The target is HxlR, a bacterial HTH-type transcriptional activator.

Target sequence: MEKIEKIEPNLCKIDDGLDTLTGKWKLPILLHIMKNGTMRFSDLTRAIPAITQKMLTKNLRELEEDDLISRFSYPTIPPKVEYSLTEHGKELELIIDALHEWGIKHREHIMKLFENKM

Starting minibinder sequence: SIRATFDGFKAEYAALAAKYAEILAEHQALAKKVKDNPPKSEEERARAKAELRKLLGQLVENEFKYGKVDDEFKEFMRENQ

Computed backbone of the complex, before any changes:
């Protein structure tokens, strides 16, 4: 059975970006941190009520491993842990803006299709 | 009526798009001003960073509002196929 070569260079780079943000929770977590600058674990659970603490912990660890967020642990009693974007994570702002612009056009397109069926 | 509800969604989307464009233009203008004429004091740098973060937060809030309207519109479309 022959292997099919299936990836062009630009599509590979897009797939790598999507893999970094893959999952239901990573983009919402990043958007909330972008909005607020610095957030504690409890702030994120309040902002995203549907996420479990187990899922939030897992996703924060993965985002930290990808250098999209920084974790700061302050030596207070009780300990205070905060999350903020890294400089690398802030670069996602341009990508999010581009996706938002396309999303506006896409929604307008879908609305036109639905209106034509009315 | 179905038409009145559809027109309501259309108006909500238009308002969100207009607000997004307004905030984005303000963010881009401030970012360019800071790049072209860098703040000279720590206080001025902190103020510029705070304002840029505030505008970014407003863009993200607009995206969250879009998502909520999207959920409602998708349900409306499903109910009226």
């Amino acid at each position: 059975m022959e292997k099919i070569e299936k990836i062009e260079p630009n599509l590979c780079k897009i797939d790598d970006g999507l893999d970094t943000l893959t999952g239901k929770w990573k983009l919402p977590i990043l958007l909330h941190i972008m909005k607020n600058g610095t957030m504690r674990f409890s702030d994120l659970t309040r902002a995203i009520p549907a996420i479990t603490q187990k899922m939030l912990t897992k996703n924060l660890r993965e985002l930290e491993e990808d250098d999209l967020i920084s974790r700061f642990s302050y030596p207070t009693i009780p300990p205070k842990v905060e999350y903020s974007l890294t400089e690398h994570g802030k670069e996602l702002e341009l990508i999010i803006d581009a996706l938002h612009e396309w999303g506006i056009k896409h929604r307008e397109h879908i609305m036109k299709l639905f209106e034509n069926k009315m | 009526s179905i038409r009145a509800t559809f027109d309501g969604f259309k108006a909500e989307y238009a308002a969100l798009a207009a607000k997004y464009a307004e905030i984005l233009a303000e963010h881009q203008a401030l970012a360019k001003k800071v790049k072209d004429n860098p703040p000279k004091s720590e206080e001025e740098r902190a103020r510029a960073k705070a304002e840029l973060r505030k505008l970014l937060g407003q863009l993200v809030e607009n995206e969250f509002k879009y998502g909520k309207v999207d959920d409602e519109f998708k349900e409306f479309m499903r109910e009226n196929q």

Every structure and binding outcome described here is a computational prediction, and none comes from an experiment.

## Mutant 1: D70N and F76I

What happens when D70N removes a charge and F76I removes an aromatic ring from the binder's second helix?

Result: The mutant is expected to be a far weaker binder than the starting design, which is kept. Originally, Asp70 forms a salt bridge with the target's Arg107, and Phe76 rests against the target's Phe114. The mutant cannot be placed reliably on the target, and either change or both could be responsible.

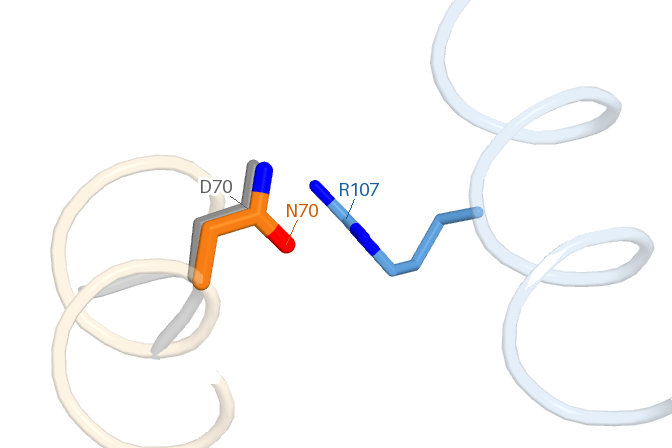
D70N is overlaid on the earlier pose near Arg107, with the old side chain in gray, the new in orange and the target's residue in blue. Throughout, dashed lines are the polar contacts of just the one model drawn; the text goes by what most predictions agree on, which may be fewer bonds.

## Mutant 2: K74E

How does reversing a charge in the second helix, with K74E, affect the binder?

Result: Predicted binding is about the same, and the change is not kept. Lys74 sits near the target's Arg107, positive beside positive, whereas Glu74 forms a salt bridge with it. Elsewhere, the binder's Glu61 stops packing against the target's Lys35, which may offset the better charge pairing.

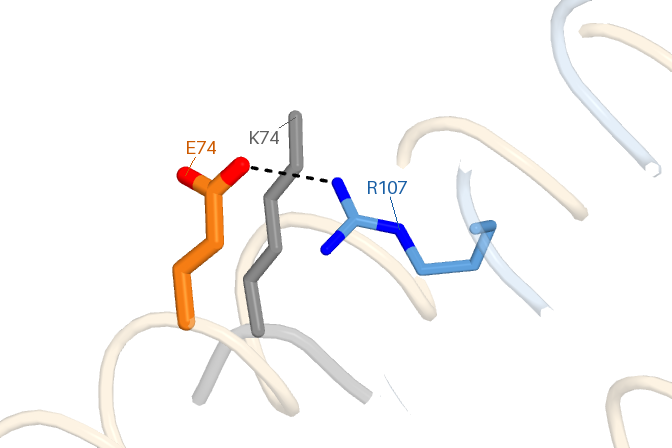
K74E is shown with the target's Arg107.

## Mutant 3: I2M and E63M

What comes of putting a methionine in each binder helix, through I2M and E63M?

Result: This mutant is expected to be a far stronger binder and becomes the best design so far. Met2 packs against the target's Met118, which Ile2 only grazes. Met63 gives up the glutamate's hydrogen bond to the target's His100, but still lies against that ring and also reaches the target's Ile96. A flexible, nonpolar side chain plausibly suits this patch better than a charged one, though this mutant alone cannot separate the two changes.

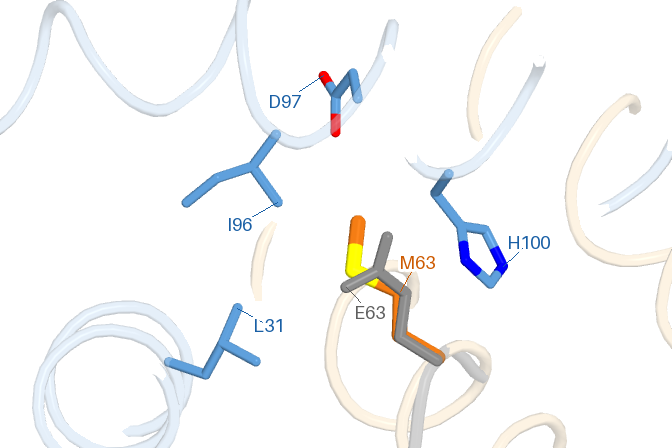
E63M appears among the target's Leu31, Ile96, Asp97 and His100.

## Mutant 4: Y13L

With both methionines in place, what does Y13L do in the first helix?

Result: A stronger binder is expected, and Y13L is carried forward. Tyr13 touches the target's Arg107 and Met111, while Leu13 touches only Met111. The binder's Asp70 and Lys74 now pack against Arg107, so the smaller side chain may let that arginine settle against the second helix. The gain comes despite the binder's Asp7 now lying near the target's similarly charged Glu115.

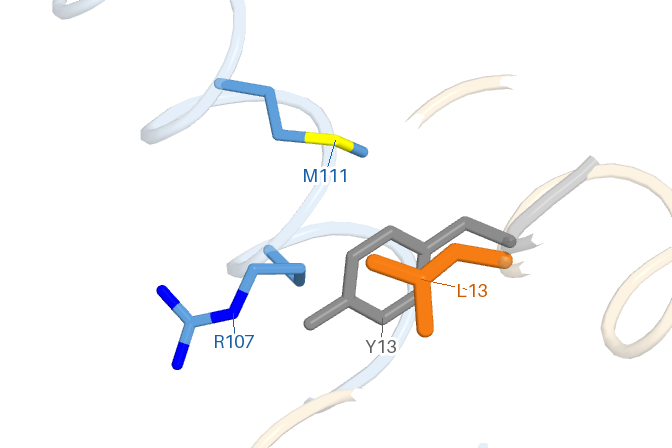
Y13L is shown beside the target's Arg107 and Met111.

## Mutant 5: L56R

How does the binder fare when L56R swaps a nonpolar side chain in the second helix for a positive one?

Result: It is expected to be a stronger binder, so L56R joins the best design so far. Leu56 contacts the target's Met34 and Glu93. Arg56 leaves Met34, stays against Glu93, and forms salt bridges with both Glu93 and the target's Asp97. Matching this acidic pair probably outweighs the lost hydrophobic contact.

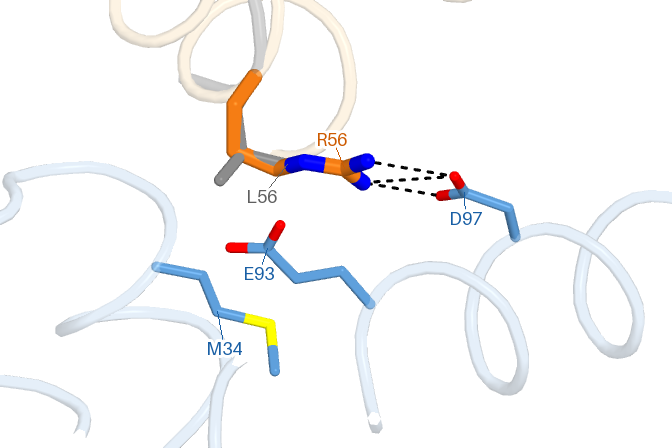
L56R is drawn with the target's Met34, Glu93 and Asp97.

## Mutant 6: Y20S

What if Y20S, in the first helix, removes a ring but keeps a hydroxyl group?

Result: No clear difference in binding is expected, and Tyr20 stays. The tyrosine hydrogen bonds to the target's Asp97 and packs against its His100 and Ile104. Ser20 instead hydrogen bonds to His100, while the binder's Met63 gains contact with Asp97. These new contacts may make up for the old ones.

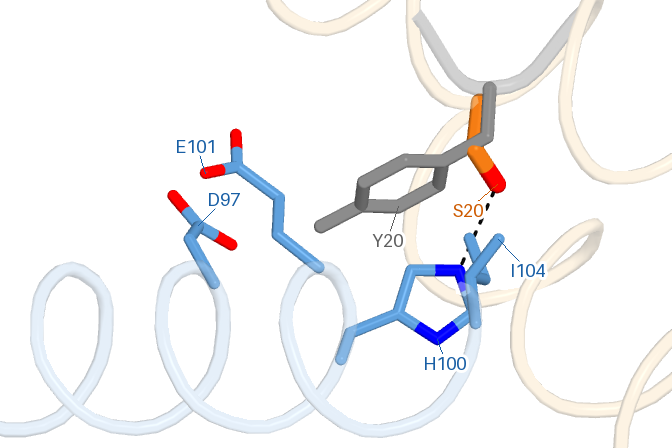
Y20S appears with the target's Asp97, His100, Glu101 and Ile104.

## Mutant 7: M77L

Does the branched side chain introduced by M77L, late in the second helix, make a difference?

Result: The mutant is expected to bind about as well as the best design so far and is set aside. Met77 touches the target's Ile110 and Phe114, and Leu77 retains only Phe114. The Ile110 contact seems to contribute little.

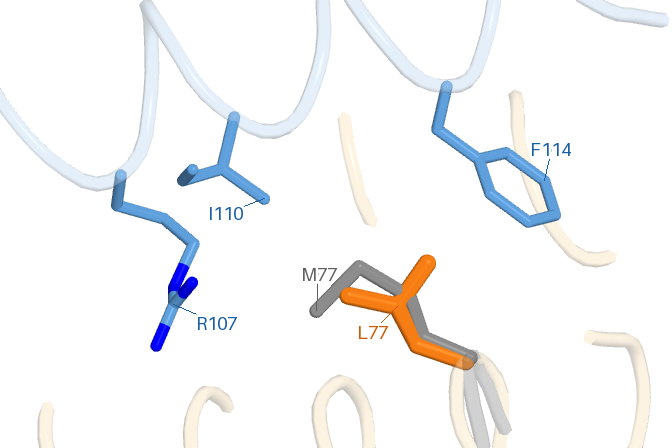
M77L is shown near the target's Arg107, Ile110 and Phe114.

## Mutant 8: R3Q

What follows when R3Q removes a positive charge near the start of the first helix?

Result: Predicted binding holds level, and Arg3 remains. The arginine packs against the target's Glu115 and Met118 and forms a salt bridge with the former. Gln3 keeps the Met118 contact and hydrogen bonds to Glu115, apparently an adequate substitute.

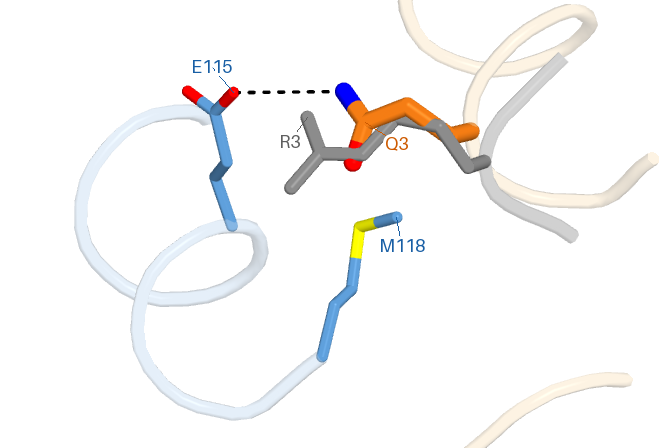
R3Q is drawn beside the target's Glu115 and Met118.

## Mutant 9: F6N

How does the binder respond to F6N, which puts a small polar side chain in the first helix?

Result: A far weaker binder is expected, and the change is dropped. Phe6 lies against the target's Met111, Phe114, Glu115 and Met118, whereas Asn6 makes no lasting contact. The binder shifts, its Met2 and Arg3 lose their packing with Met118, and the salt bridge from Arg3 to Glu115 breaks. Nonpolar bulk at position 6 appears to anchor this end of the helix.

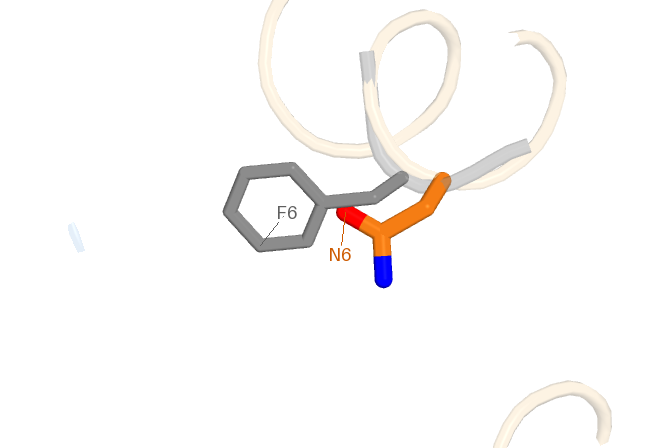
F6N is shown with the old binder overlaid on the new pose and no target residue near enough to draw.

## Mutant 10: M2A

What is the effect of trimming a side chain at the tip of the first helix with M2A?

Result: The mutant is expected to be a comparable binder and is not adopted. Met2 rests on the target's Met118, which Ala2 hardly reaches. That contact appears dispensable, suggesting that E63M supplies most of the gain in mutant 3.

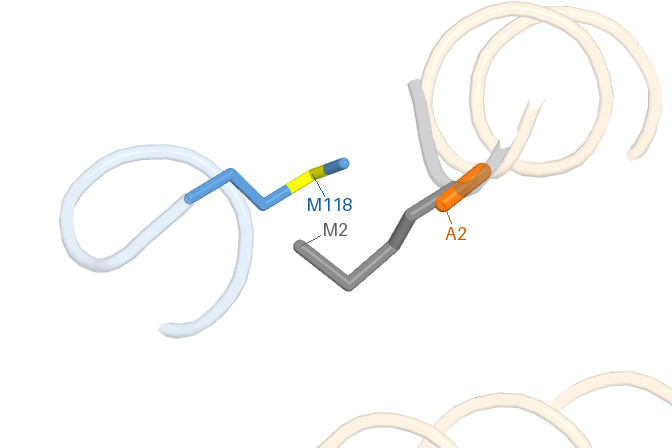
M2A appears next to the target's Met118.

## Mutant 11: F6L

What happens when F6L trades an aromatic side chain in the first helix for an aliphatic one?

Result: Binding is predicted to be much the same, so Phe6 stays. Leu6 keeps the contacts with the target's Glu115 and Met118 but loses those with Met111 and Phe114. The binder's Asp7 also no longer sits close to Glu115. Set beside F6N, this suggests that hydrophobic character matters more here than the ring itself.

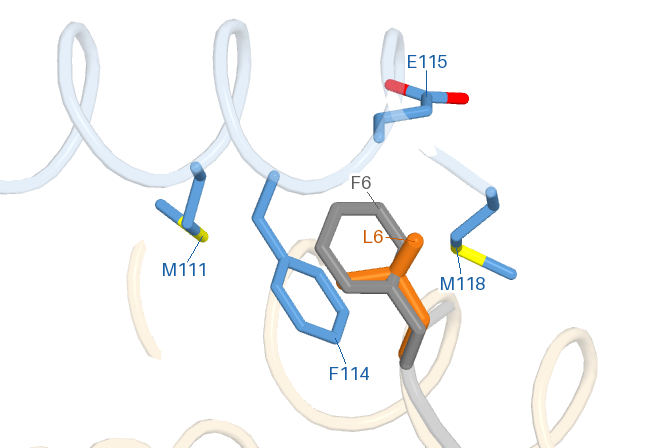
F6L is shown among the target's Met111, Phe114, Glu115 and Met118.

## Mutant 12: N80M

Does N80M, a nonpolar substitution at the end of the second helix, alter binding?

Result: Neither a stronger nor a weaker binder is expected, and Asn80 remains. Met80 packs against the target's Phe114, which the asparagine only brushes. The added contact may be too peripheral to matter.

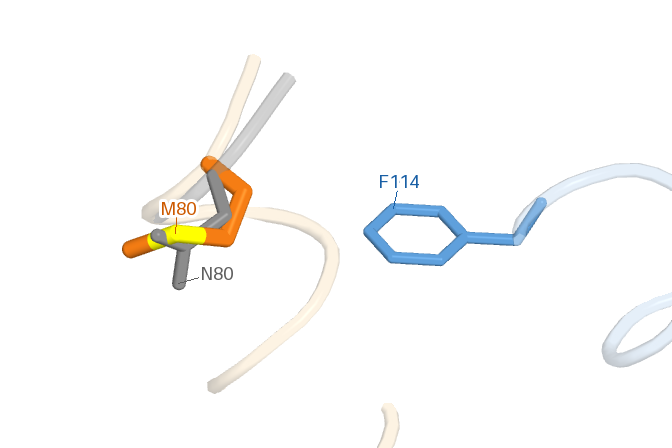
N80M is drawn with the target's Phe114.

## Mutant 13: F64K

How does F64K, replacing a ring with a positive charge midway along the second helix, play out?

Result: The mutant is expected to be a weaker binder than the best design so far, which stands. Phe64 packs against the target's Leu31, His32 and Lys35. Lys64 loses that packing and brings its charge close to Lys35, and both effects probably contribute.

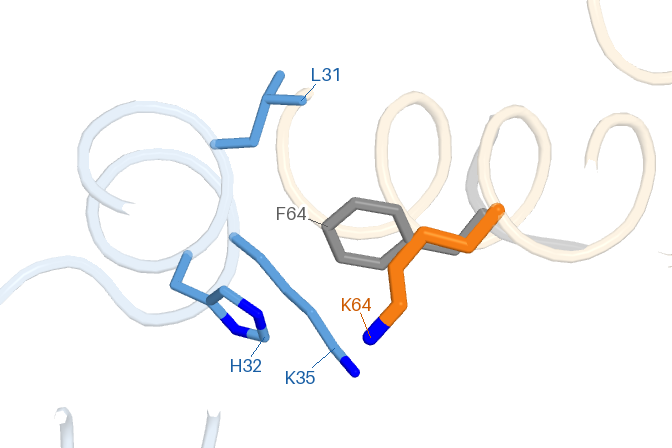
F64K appears with the target's Leu31, His32 and Lys35.

## Mutant 14: N80Y

What if N80Y places an aromatic ring at the end of the second helix?

Result: Expected binding is essentially unchanged, and the change is left out. Tyr80 lies against the target's Phe114 and Met118, while Asn80 scarcely meets Phe114. As with methionine, more contact here brings no clear predicted benefit.

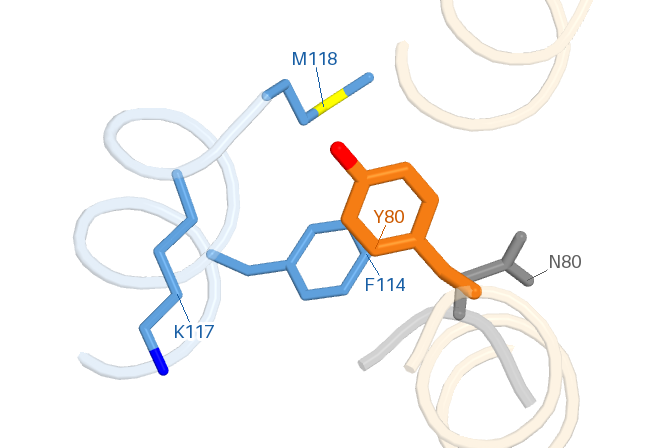
N80Y is shown near the target's Phe114, Lys117 and Met118.

## Mutant 15: L13I and D70P

What do L13I in the first helix and D70P in the second do together?

Result: They are expected to give a far weaker binder, and neither is kept. Ile13 contacts the target's Met111, as Leu13 does. Pro70 still touches the target's Arg107 but lacks the aspartate's salt bridge. The binder's Phe73 and Lys74 also lose their packing with Arg107, and its Met77 leaves the target's Ile110. Proline tends to disrupt helices, making D70P the likelier cause, though it is not tested alone.

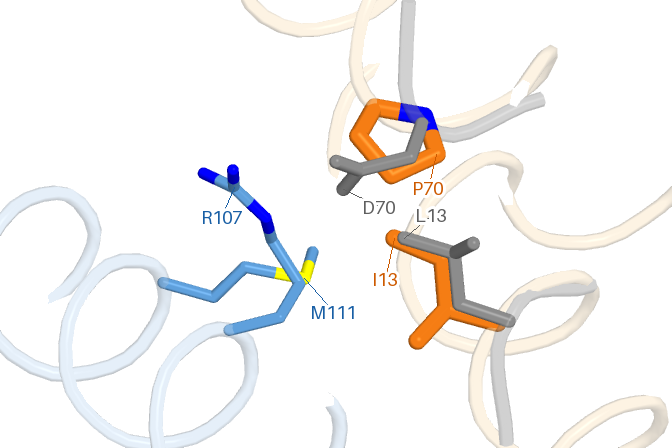
L13I and D70P are drawn with the target's Arg107 and Met111.

## Mutant 16: M2K

How does adding a charge at the tip of the first helix, with M2K, turn out?

Result: A binder of similar strength is expected, and Met2 stays. Lys2 packs against the target's Met118 as methionine does, presumably through the hydrocarbon part of its side chain.

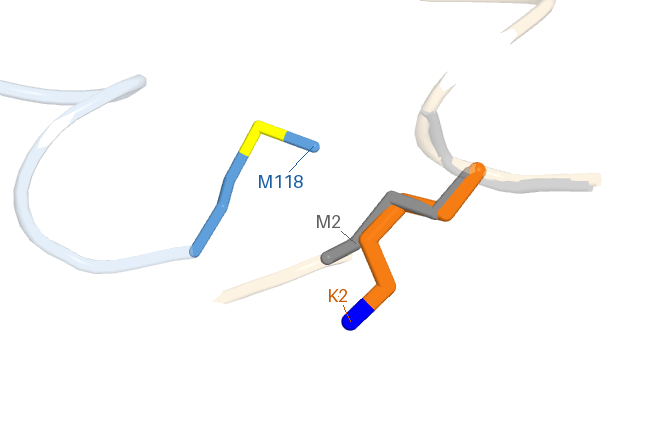
M2K is shown beside the target's Met118.

## Mutant 17: F6R and D70L

What happens when F6R adds a charge to the first helix and D70L removes one from the second?

Result: This mutant is expected to be a far weaker binder and is discarded. In the best design so far, Phe6 covers the largely hydrophobic patch around the target's Met111 and Phe114, and Asp70 pairs with the target's Arg107. No dependable bound arrangement emerges for the mutant, so its contacts cannot explain the loss. Both changes look chemically mismatched, but their shares are unknown.

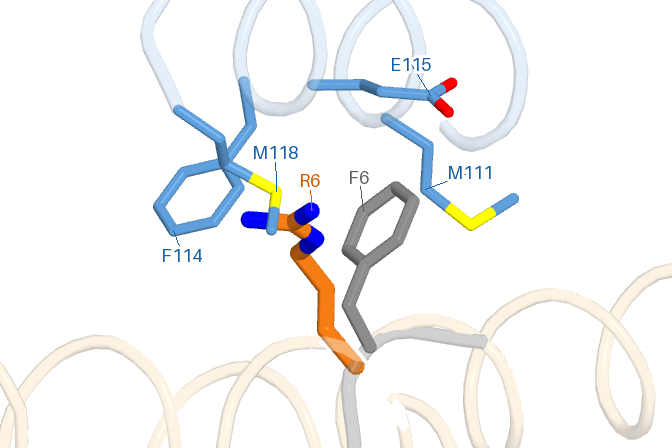
F6R is overlaid on the earlier pose with the target's Met111, Phe114, Glu115 and Met118.

## Mutant 18: M77A

Does shortening a side chain late in the second helix, with M77A, matter?

Result: Little difference in binding is predicted, and Met77 is retained. Ala77 still touches the target's Phe114 but not its Ile110, and the binder's Lys10 loses contact with the target's Met111. As M77L also suggests, methionine's reach seems unnecessary here.

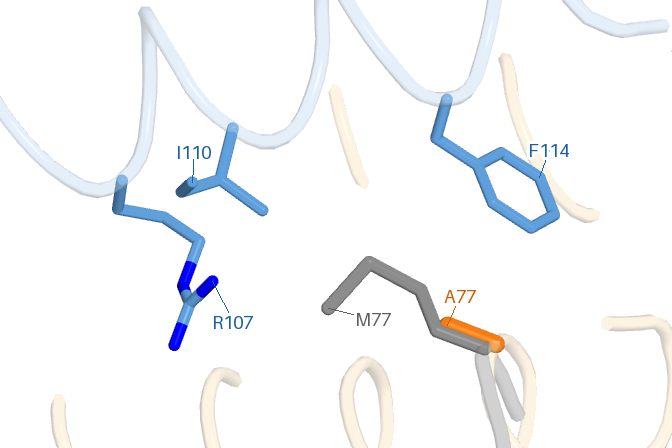
M77A appears with the target's Arg107, Ile110 and Phe114.

## Mutant 19: M63K and K74W

What comes of pairing M63K with K74W, both in the second helix?

Result: A weaker binder is expected, so neither change is adopted. Lys63 keeps the contacts with the target's Ile96 and His100 and adds a salt bridge to its Asp97. Trp74 stays against the target's Arg107 without lysine's repelling charge and reaches its Ile110. However, the binder's Met2, Phe76 and Met77 lose their packing with the target's Met118, Phe114 and Ile110, respectively. Those losses, or a charge beside nonpolar Ile96, may outweigh the gains, but neither change can be singled out.

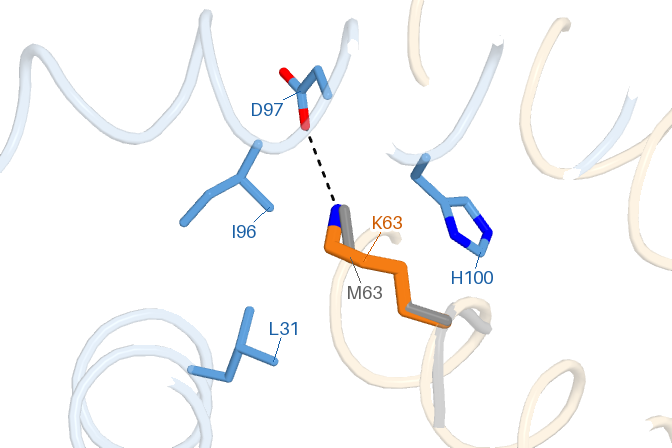
M63K is shown among the target's Leu31, Ile96, Asp97 and His100.

## What the predictions favor

The best design overall is mutant 5, which carries I2M, Y13L, L56R and E63M and is expected to be a far stronger binder than the starting design.

Final sequence: SMRATFDGFKAELAALAAKYAEILAEHQALAKKVKDNPPKSEEERARAKAELRKLRGQLVENMFKYGKVDDEFKEFMRENQ

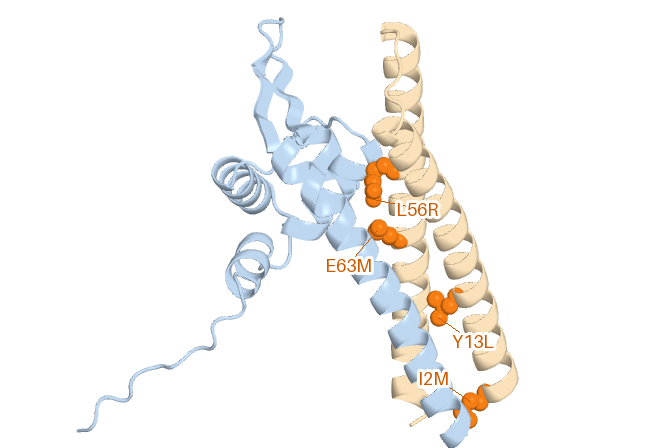
The final complex shows the target in pale blue and the binder in pale orange, with side chains that differ from the start as orange spheres.

The predictions favor hydrophobic anchors on both binder helices. Position 6 suits phenylalanine or leucine near the target's Met118, and leucine is preferred to tyrosine at 13, against the target's Met111. Methionine appears to suit position 63, against the target's Ile96 and His100, while phenylalanine is preferred to lysine at 64, against the target's Leu31, His32 and Lys35.

They also favor selected charge pairs: arginine at binder position 56 for the target's Glu93 and Asp97, and probably aspartate at 70 for the target's Arg107. Every mutant lacking Asp70 is predicted to bind far more weakly, although each carries a second change.

Binder positions 2, 3, 20, 74, 77 and 80 tolerate the single changes tried, and extra contacts there bring no clear gain. The predictions argue against a small polar residue at 6 and a positive charge at 64, and less certainly against arginine at 6, replacing Asp70, or combining Lys63 with Trp74.